Researcher: How does a binder cover a site that mixes greasy side chains, charges and a polar loop, when every polar group it buries needs a new partner? The target is a MerR family transcriptional regulator from Enterobacterales, and the binder is a nanobody.

Target: MRPSDLAKLTGVSNRVLRHYESKGLIRSRRLDNGYRDYDPKEAEKVKWVISLIKCGFSTRQIAELEKFSQISDMDDDRFIMCLEQHRNKLQALDTLIELLNERRNALAARIHSYE

Starting nanobody: QVQLVESGGGLVQAGDSLRLSCAASGLTIRGYIMGWFRQAPGREREFVASINSSGTSTYGTDSVKGRFAISRDNAKNTMYLQMNSLKPEDTAVYYCAAKNAFSYSGDYDYWGQGTQVTVSS

This is the structural model for those sequences.
């Protein structure tokens, strides 16, 4: 499919698709006329990438998670490794929430000092 | 060798219940989304129900909602399909299938050989 068709199907811009491709998260092929063509299955991958971006994963971290998504033999060790990457992201978000609360409280105190 | 083996099929009357089992060997189902599919004679194989790796989320196709319940017991390495209020149109070969819990693809990697369910009027 054309980039514009993939963009409509997934709800992202062509610029976002080019960004994901530049990070190796999706692939296109070149037609004989030089135009980009995407496998329709790339729509599933784009939607998957979007869901992880919403959780705060970087494109590099998503590339690491992709290694687990393609395994047909998902043993307990690999399952636990992939699950821990998600748990580590959650812990990183909890840490960021604490930092933002500290910043908010510092600003609130500063405002109070002028009142 | 990975094997998924369905059991519990048979011949029943309309309105009866059946419980299908899918016993796995050569893989640990904890790491997999599990699904049930069915194929009636002369028709394409169709999705029936799926269950996530922990068993906390299930999905069933509209034609079976409220009648069929998918479940799993990861300790026994077995998935189940409880089929209630069976209808003649439920007559099919039922297949269990497994795919990687972290897969973004709709395709299933492993398939059972199937068990026949026949519902007479």
């Amino acid at each position: 499919m054309r980039p514009s068709d993939l963009a409509k199907l997934t709800g992202v811009s062509n610029r976002v698709l080019r960004h994901y491709e530049s990070k190796g998260l999706i692939r296109s092929r070149r037609l004989d006329n030089g135009y980009r063509d995407y496998d329709p299955k790339e729509a599933e991958k784009v939607k998957w990438v979007i869901s992880l971006i919403k959780c705060g994963f970087s494109t590099r971290q998503i590339a690491e998670l992709e290694k687990f998504s393609q395994i047909s033999d998902m043993d307990d060790d690999r399952f636990i490794m992939c699950l821990e990457q998600h748990r580590n992201k959650l812990q990183a978000l909890d840490t960021l929430i604490e930092l933002l609360n500290e910043r908010r409280n510092a600003l609130a105190a500063r405002i109070h000092s002028y009142e | 060798q990975v094997q998924l083996v369905e059991s519990g099929g048979g011949l029943v009357q309309a309105g009866d219940s059946l419980r299908l089992s899918c016993a796995a060997s050569g893989l640990t189902i904890r790491g997999y989304i599990m699904g049930w599919f069915r194929q009636a004679p002369g028709r394409e194989r169709e999705f029936v129900a799926s269950i996530n790796s922990s068993g906390t989320s299930t999905y069933g196709t509209d034609s079976v909602k409220g009648r069929f319940a998918i479940s799993r017991d990861n300790a026994k390495n077995t998935m189940y399909l409880q089929m209630n209020s069976l209808k003649p149109e439920d007559t099919a070969v039922y297949y269990c299938a497994a795919k990687n819990a972290f897969s973004y693809s709709g395709d299933y990697d492993y398939w059972g050989q199937g068990t026949q369910v026949t519902v007479s009027s």

Modeller: Every structure and outcome here is an in silico prediction, a model's assessment of the interface with nothing measured. Numbering is sequential along each chain, without an antibody scheme. Substitutions are always in the nanobody, and each candidate is compared with the working design, the best so far.

Researcher: What do F102L and S105T do in CDR3?

Modeller: They bring a large predicted loss. Phe102 lies against the target's Met74, Phe79, Cys82 and His86, while Ser105 only grazes its Glu44. The candidate has no reliable placement, perhaps because leucine fills that largely hydrophobic patch less well.

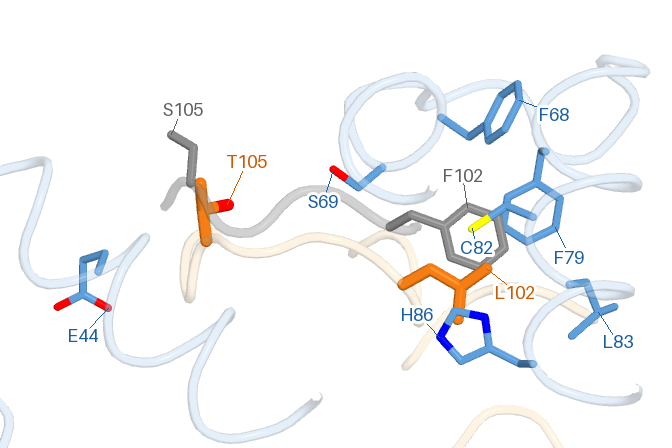
F102L and S105T near target Glu44, Phe79 and His86, with old side chains gray, new ones orange and target residues blue. The close-ups each come from a single predicted structure, whose polar contacts are dashed; the text counts only contacts that most of the models share.

Researcher: What about Y32I in CDR1, with F102Y?

Modeller: That pair underperforms badly in silico, with no dependable binding mode. Tyr32 hydrogen-bonds to the target's backbone at Ser72 and Met74, which an isoleucine side chain cannot do. Tyrosine at 102 keeps the ring but may bury an unpaired hydroxyl.

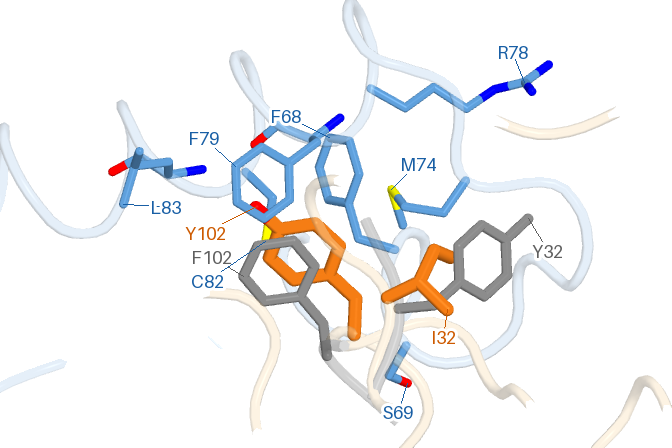
F102Y and Y32I overlaid on the earlier pose, near target Met74, Phe79 and Cys82.

Researcher: And R30K in CDR1, with Y104T in CDR3?

Modeller: The modelled interface deteriorates sharply, leaving the pose uncertain. Arg30 rests on target Phe79. Tyr104 touches target Lys45, Trp48 and Ser69 and hydrogen-bonds to Gln70, a span probably beyond threonine.

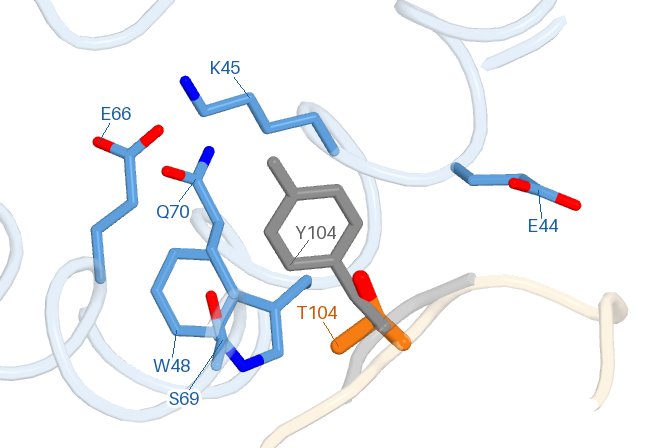
Y104T overlaid on the earlier pose, near target Lys45, Trp48 and Gln70.

Researcher: How does R30L fare with F102N?

Modeller: It is predicted to diminish binding greatly, and no convincing complex emerges. Both original residues touch target Phe79, and a small, polar asparagine seems a poor replacement for the ring there.

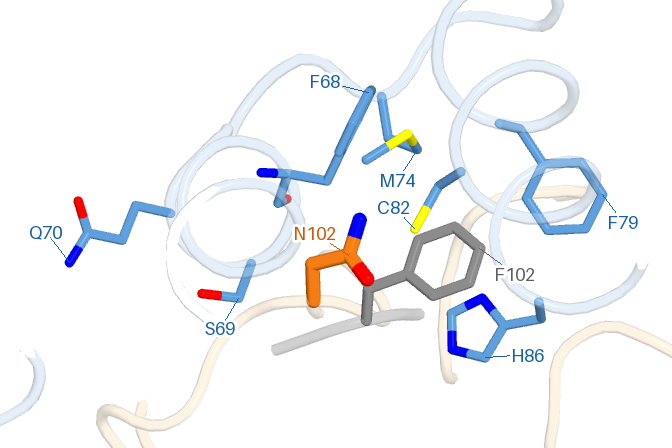
F102N overlaid on the earlier pose, near target Met74, Phe79 and Cys82.

Researcher: What happens with Y32L and, in CDR3, D107I?

Modeller: A steep predicted loss follows, without a trustworthy pose. These side chains can make neither Tyr32's hydrogen bonds nor Asp107's salt bridge to target Lys41. Either absence could matter.

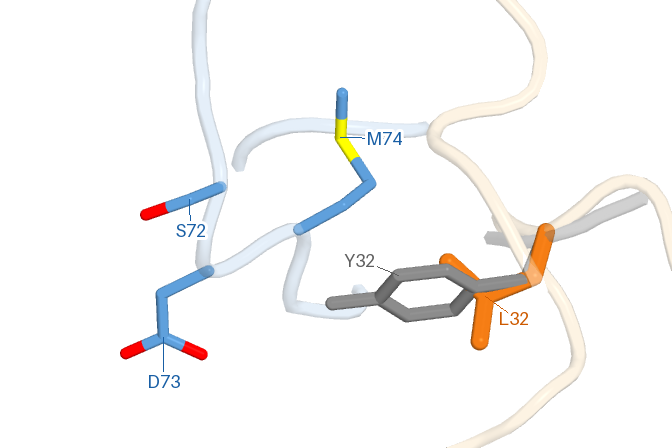
Y32L beside target Ser72, Asp73 and Met74.

Researcher: And R30F with Y32V?

Modeller: In silico it underperforms by a wide margin. Phenylalanine could in principle replace arginine against target Phe79, but the model finds no firm arrangement. Valine lacks Tyr32's reach and hydroxyl, which may contribute.

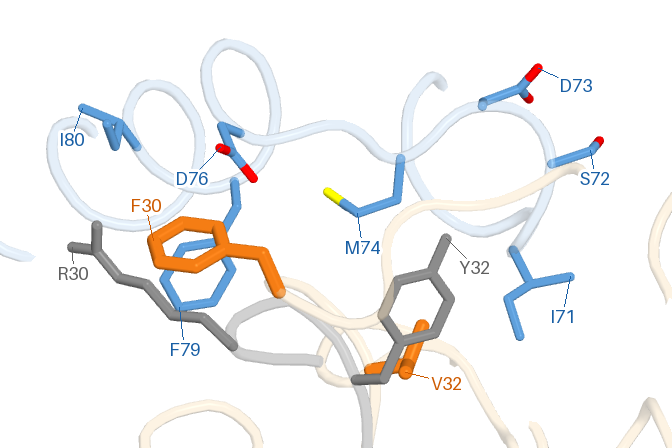
R30F and Y32V near target Ser72, Met74 and Phe79.

Researcher: What comes of N100P and G106S, both in CDR3?

Modeller: The modelled interface improves, and this becomes the working design. Asn100 hydrogen-bonds to the target backbone at Phe68, Ser69 and Ile71, whereas Pro100 nestles against Ser72 and Met74. Gly106 hardly reaches target Glu44, but Ser106 bonds to it through both backbone and side chain.

Nearby, Ala101 meets target Phe79. Phe102 gains a backbone hydrogen bond to target Gln70 and picks up the contact with Ser69 that Tyr104 loses. Proline may steady the loop while serine anchors it, though their contributions cannot be separated.

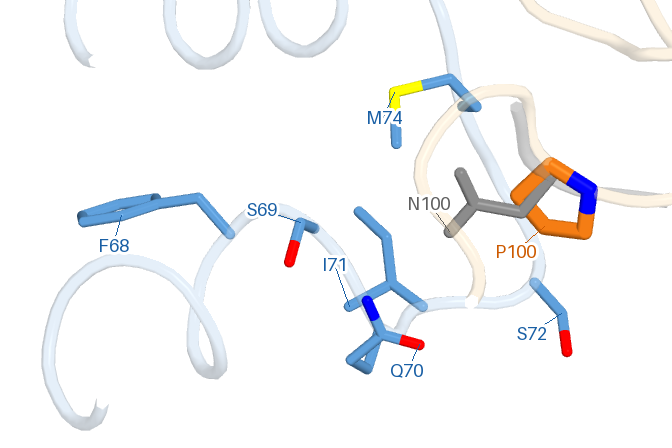
N100P beside target Ser69, Ile71, Ser72 and Met74.

Researcher: From there, what do Y32V and the CDR3 substitution A101R give?

Modeller: A large predicted loss, with the placement unresolved. Tyr32's hydrogen bonding is removed again, and a long, charged arginine may not fit where Ala101 meets target Phe79.

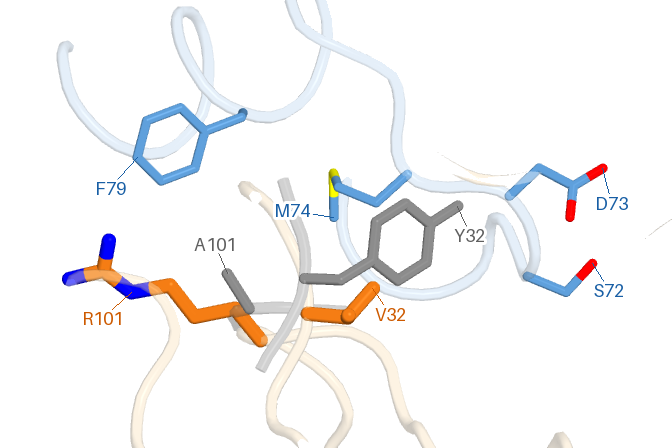
A101R and Y32V near target Ser72, Met74 and Phe79.

Researcher: How about R30Y with P100T?

Modeller: These are predicted to diminish binding severely, and no pose is credible. In the working design Arg30 also forms a salt bridge with target Asp76, which tyrosine cannot. Threonine may loosen the loop where proline meets target Ser72 and Met74.

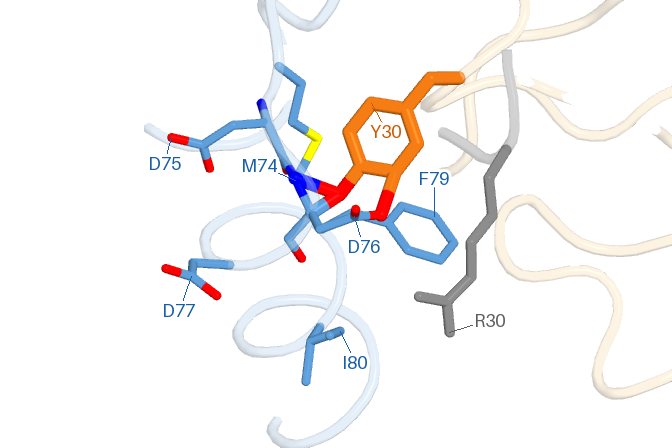
R30Y near target Asp76 and Phe79.

Researcher: And R30H with Y104L?

Modeller: The modelled interface deteriorates markedly and has no settled geometry. Histidine is shorter than arginine and mostly neutral, so probably pairs poorly with target Asp76. Leucine offers less surface than Tyr104, which now lies along target Glu44, Lys45, Trp48 and Gln70.

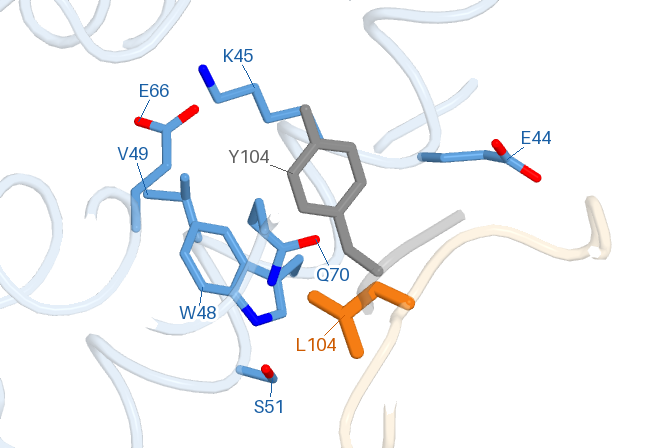
Y104L overlaid on the earlier pose, near target Glu44, Lys45, Trp48 and Gln70.

Researcher: What about G31N in CDR1, with S105M?

Modeller: Together they outperform the working design in silico, and both are carried forward. Gly31 only brushes target Met74 and Phe79. Asn31 packs against both and hydrogen-bonds to Asp76 and the Met74 backbone. Met105 trades serine's faint contact with target Glu44 for packing on Lys41, plausibly along its hydrocarbon stem. Tyr104 also gains a hydrogen bond to target Glu66. Either substitution, or both, could account for the gain.

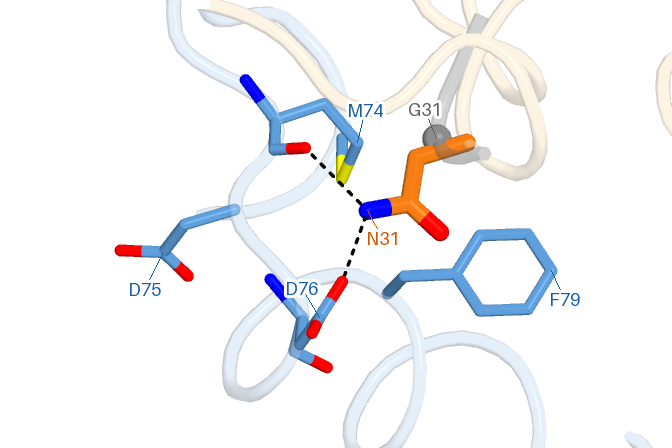
G31N beside target Met74, Asp76 and Phe79.

Researcher: How do Y104I and D107Q compare with that?

Modeller: They underperform heavily in silico, giving no reliable complex. Isoleucine has no hydroxyl to offer target Glu66 and no ring for Trp48, while glutamine lacks the charge that pairs Asp107 with Lys41.

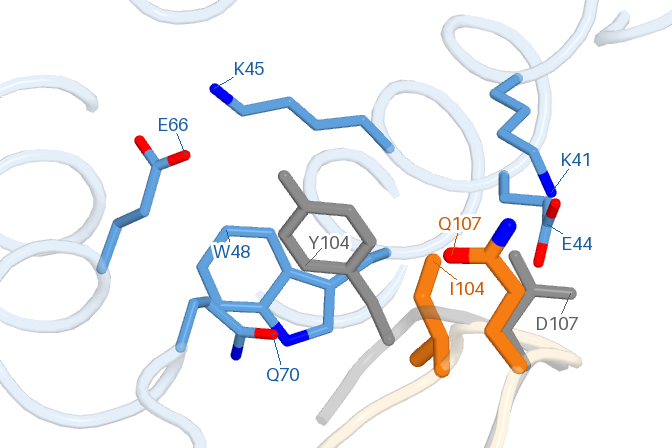
Y104I and D107Q overlaid on the earlier pose, near target Lys41, Trp48 and Glu66.

Researcher: And Y104A with M105N?

Modeller: The predicted loss is large, and the pose is doubtful. Alanine removes the ring beside target Lys45 and Trp48, and asparagine is shorter and more polar than the methionine on Lys41. Both probably sacrifice packing.

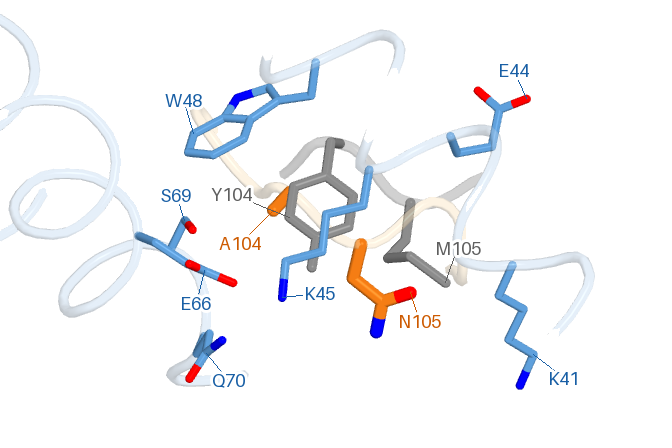
Y104A and M105N near target Lys41, Lys45 and Trp48.

Researcher: What does Y32L do alongside M105H?

Modeller: The modelled interface deteriorates greatly. Leu32 keeps no lasting hold on the target, and His105 leaves target Lys41, merely skimming Glu44 and Gln70. The nanobody's Asp109 and Tyr110 also lose their packing on target Ser72, and Asp109 its hydrogen bond there. Tyr32 may help support that whole cluster.

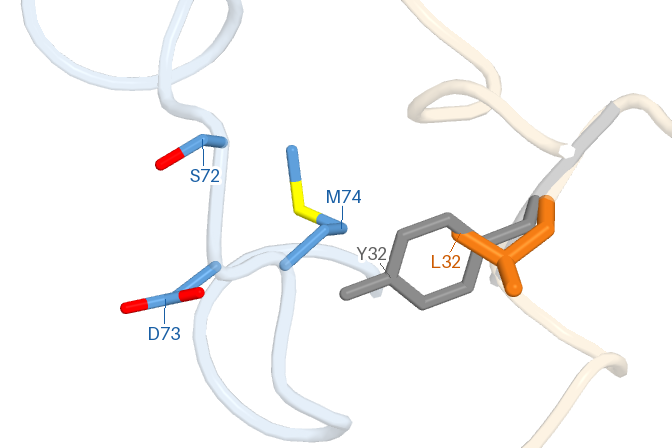
Y32L next to target Ser72, Asp73 and Met74.

Researcher: What about P100K with Y110L, also in CDR3?

Modeller: The pair is predicted to diminish binding substantially. Lys100 retains proline's contact with target Met74 but not Ser72. Leu110 has no stable contact, whereas Tyr110 packs on Ser72 and bonds to its backbone. Tyr32's hydrogen bonds disappear too, and Phe102's backbone bond shifts from target Gln70 to Ser69. New contacts, from Ser53 to target Phe79 and Ser103 to target Gln70, apparently cannot compensate.

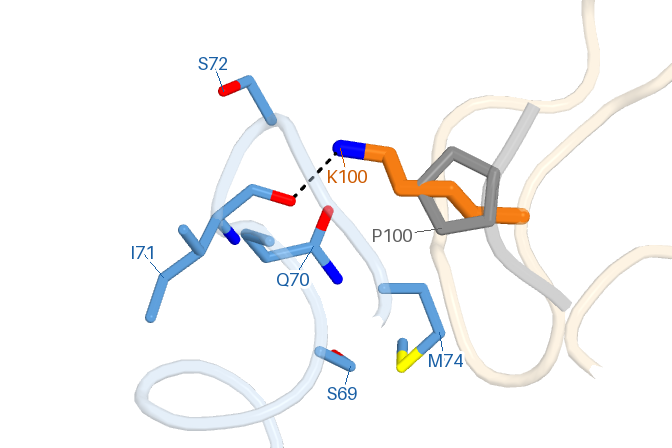
P100K beside target Ser69, Ser72 and Met74.

Researcher: And F102T with S106D?

Modeller: That gives a large predicted loss and no secure pose. Threonine probably underfills the patch covered by Phe102, which now includes target Leu83. Aspartate would put a negative charge where Ser106 bonds to target Glu44, inviting repulsion.

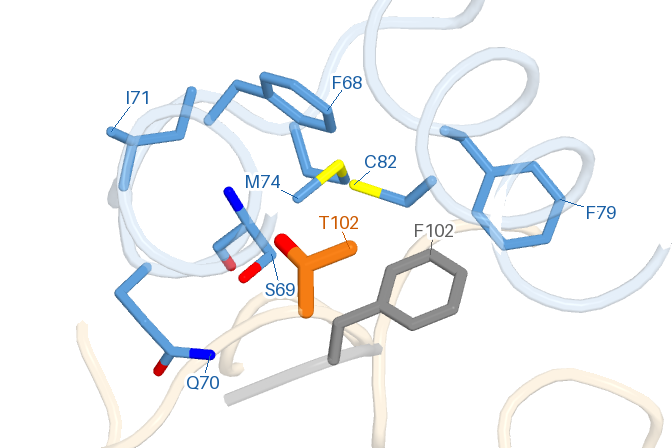
F102T overlaid on the earlier pose, near target Met74, Phe79 and Cys82.

Researcher: Which design comes out best overall?

Modeller: The one carrying G31N, N100P, S105M and G106S. It far outperforms the starting nanobody in silico, although its predicted interface is only moderately confident.

Final nanobody: QVQLVESGGGLVQAGDSLRLSCAASGLTIRNYIMGWFRQAPGREREFVASINSSGTSTYGTDSVKGRFAISRDNAKNTMYLQMNSLKPEDTAVYYCAAKPAFSYMSDYDYWGQGTQVTVSS

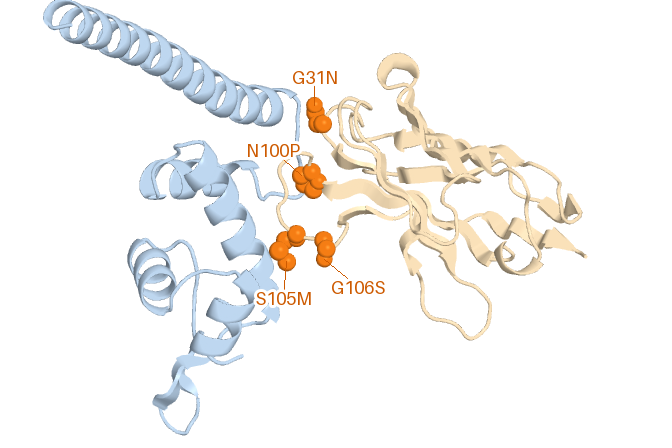
The whole final complex, with the target pale blue, the nanobody pale orange and side chains that differ from the start as orange spheres.

Researcher: So what does this target want from a binder?

Modeller: The predictions favor aromatic anchors edged with matched polar groups. Phe102 covers the target patch around Met74, Phe79, Cys82, Leu83 and His86. Tyr104 lies against target Lys45 and Trp48 and bonds to Glu66. Tyr32 and Tyr110 bond to the target loop's backbone, with Asp109 also holding Ser72.

Around them, the predictions favor compact Pro100 and Ala101, Arg30 on target Phe79, and an amide at 31 for target Asp76. They also favor a hydroxyl at 106 for target Glu44, with Met105's flexible chain and Asp107's negative charge at target Lys41. Both gains include replacing a glycine that scarcely meets the target.

Avoid swapping the aromatics for smaller side chains, putting long cations at 100 or 101, removing the charge at 107, or placing an acid beside target Glu44. Even tyrosine at 102 and lysine at 30 appear only in candidates with large predicted losses. Since every substitution comes paired with another, these preferences for individual positions remain inferences.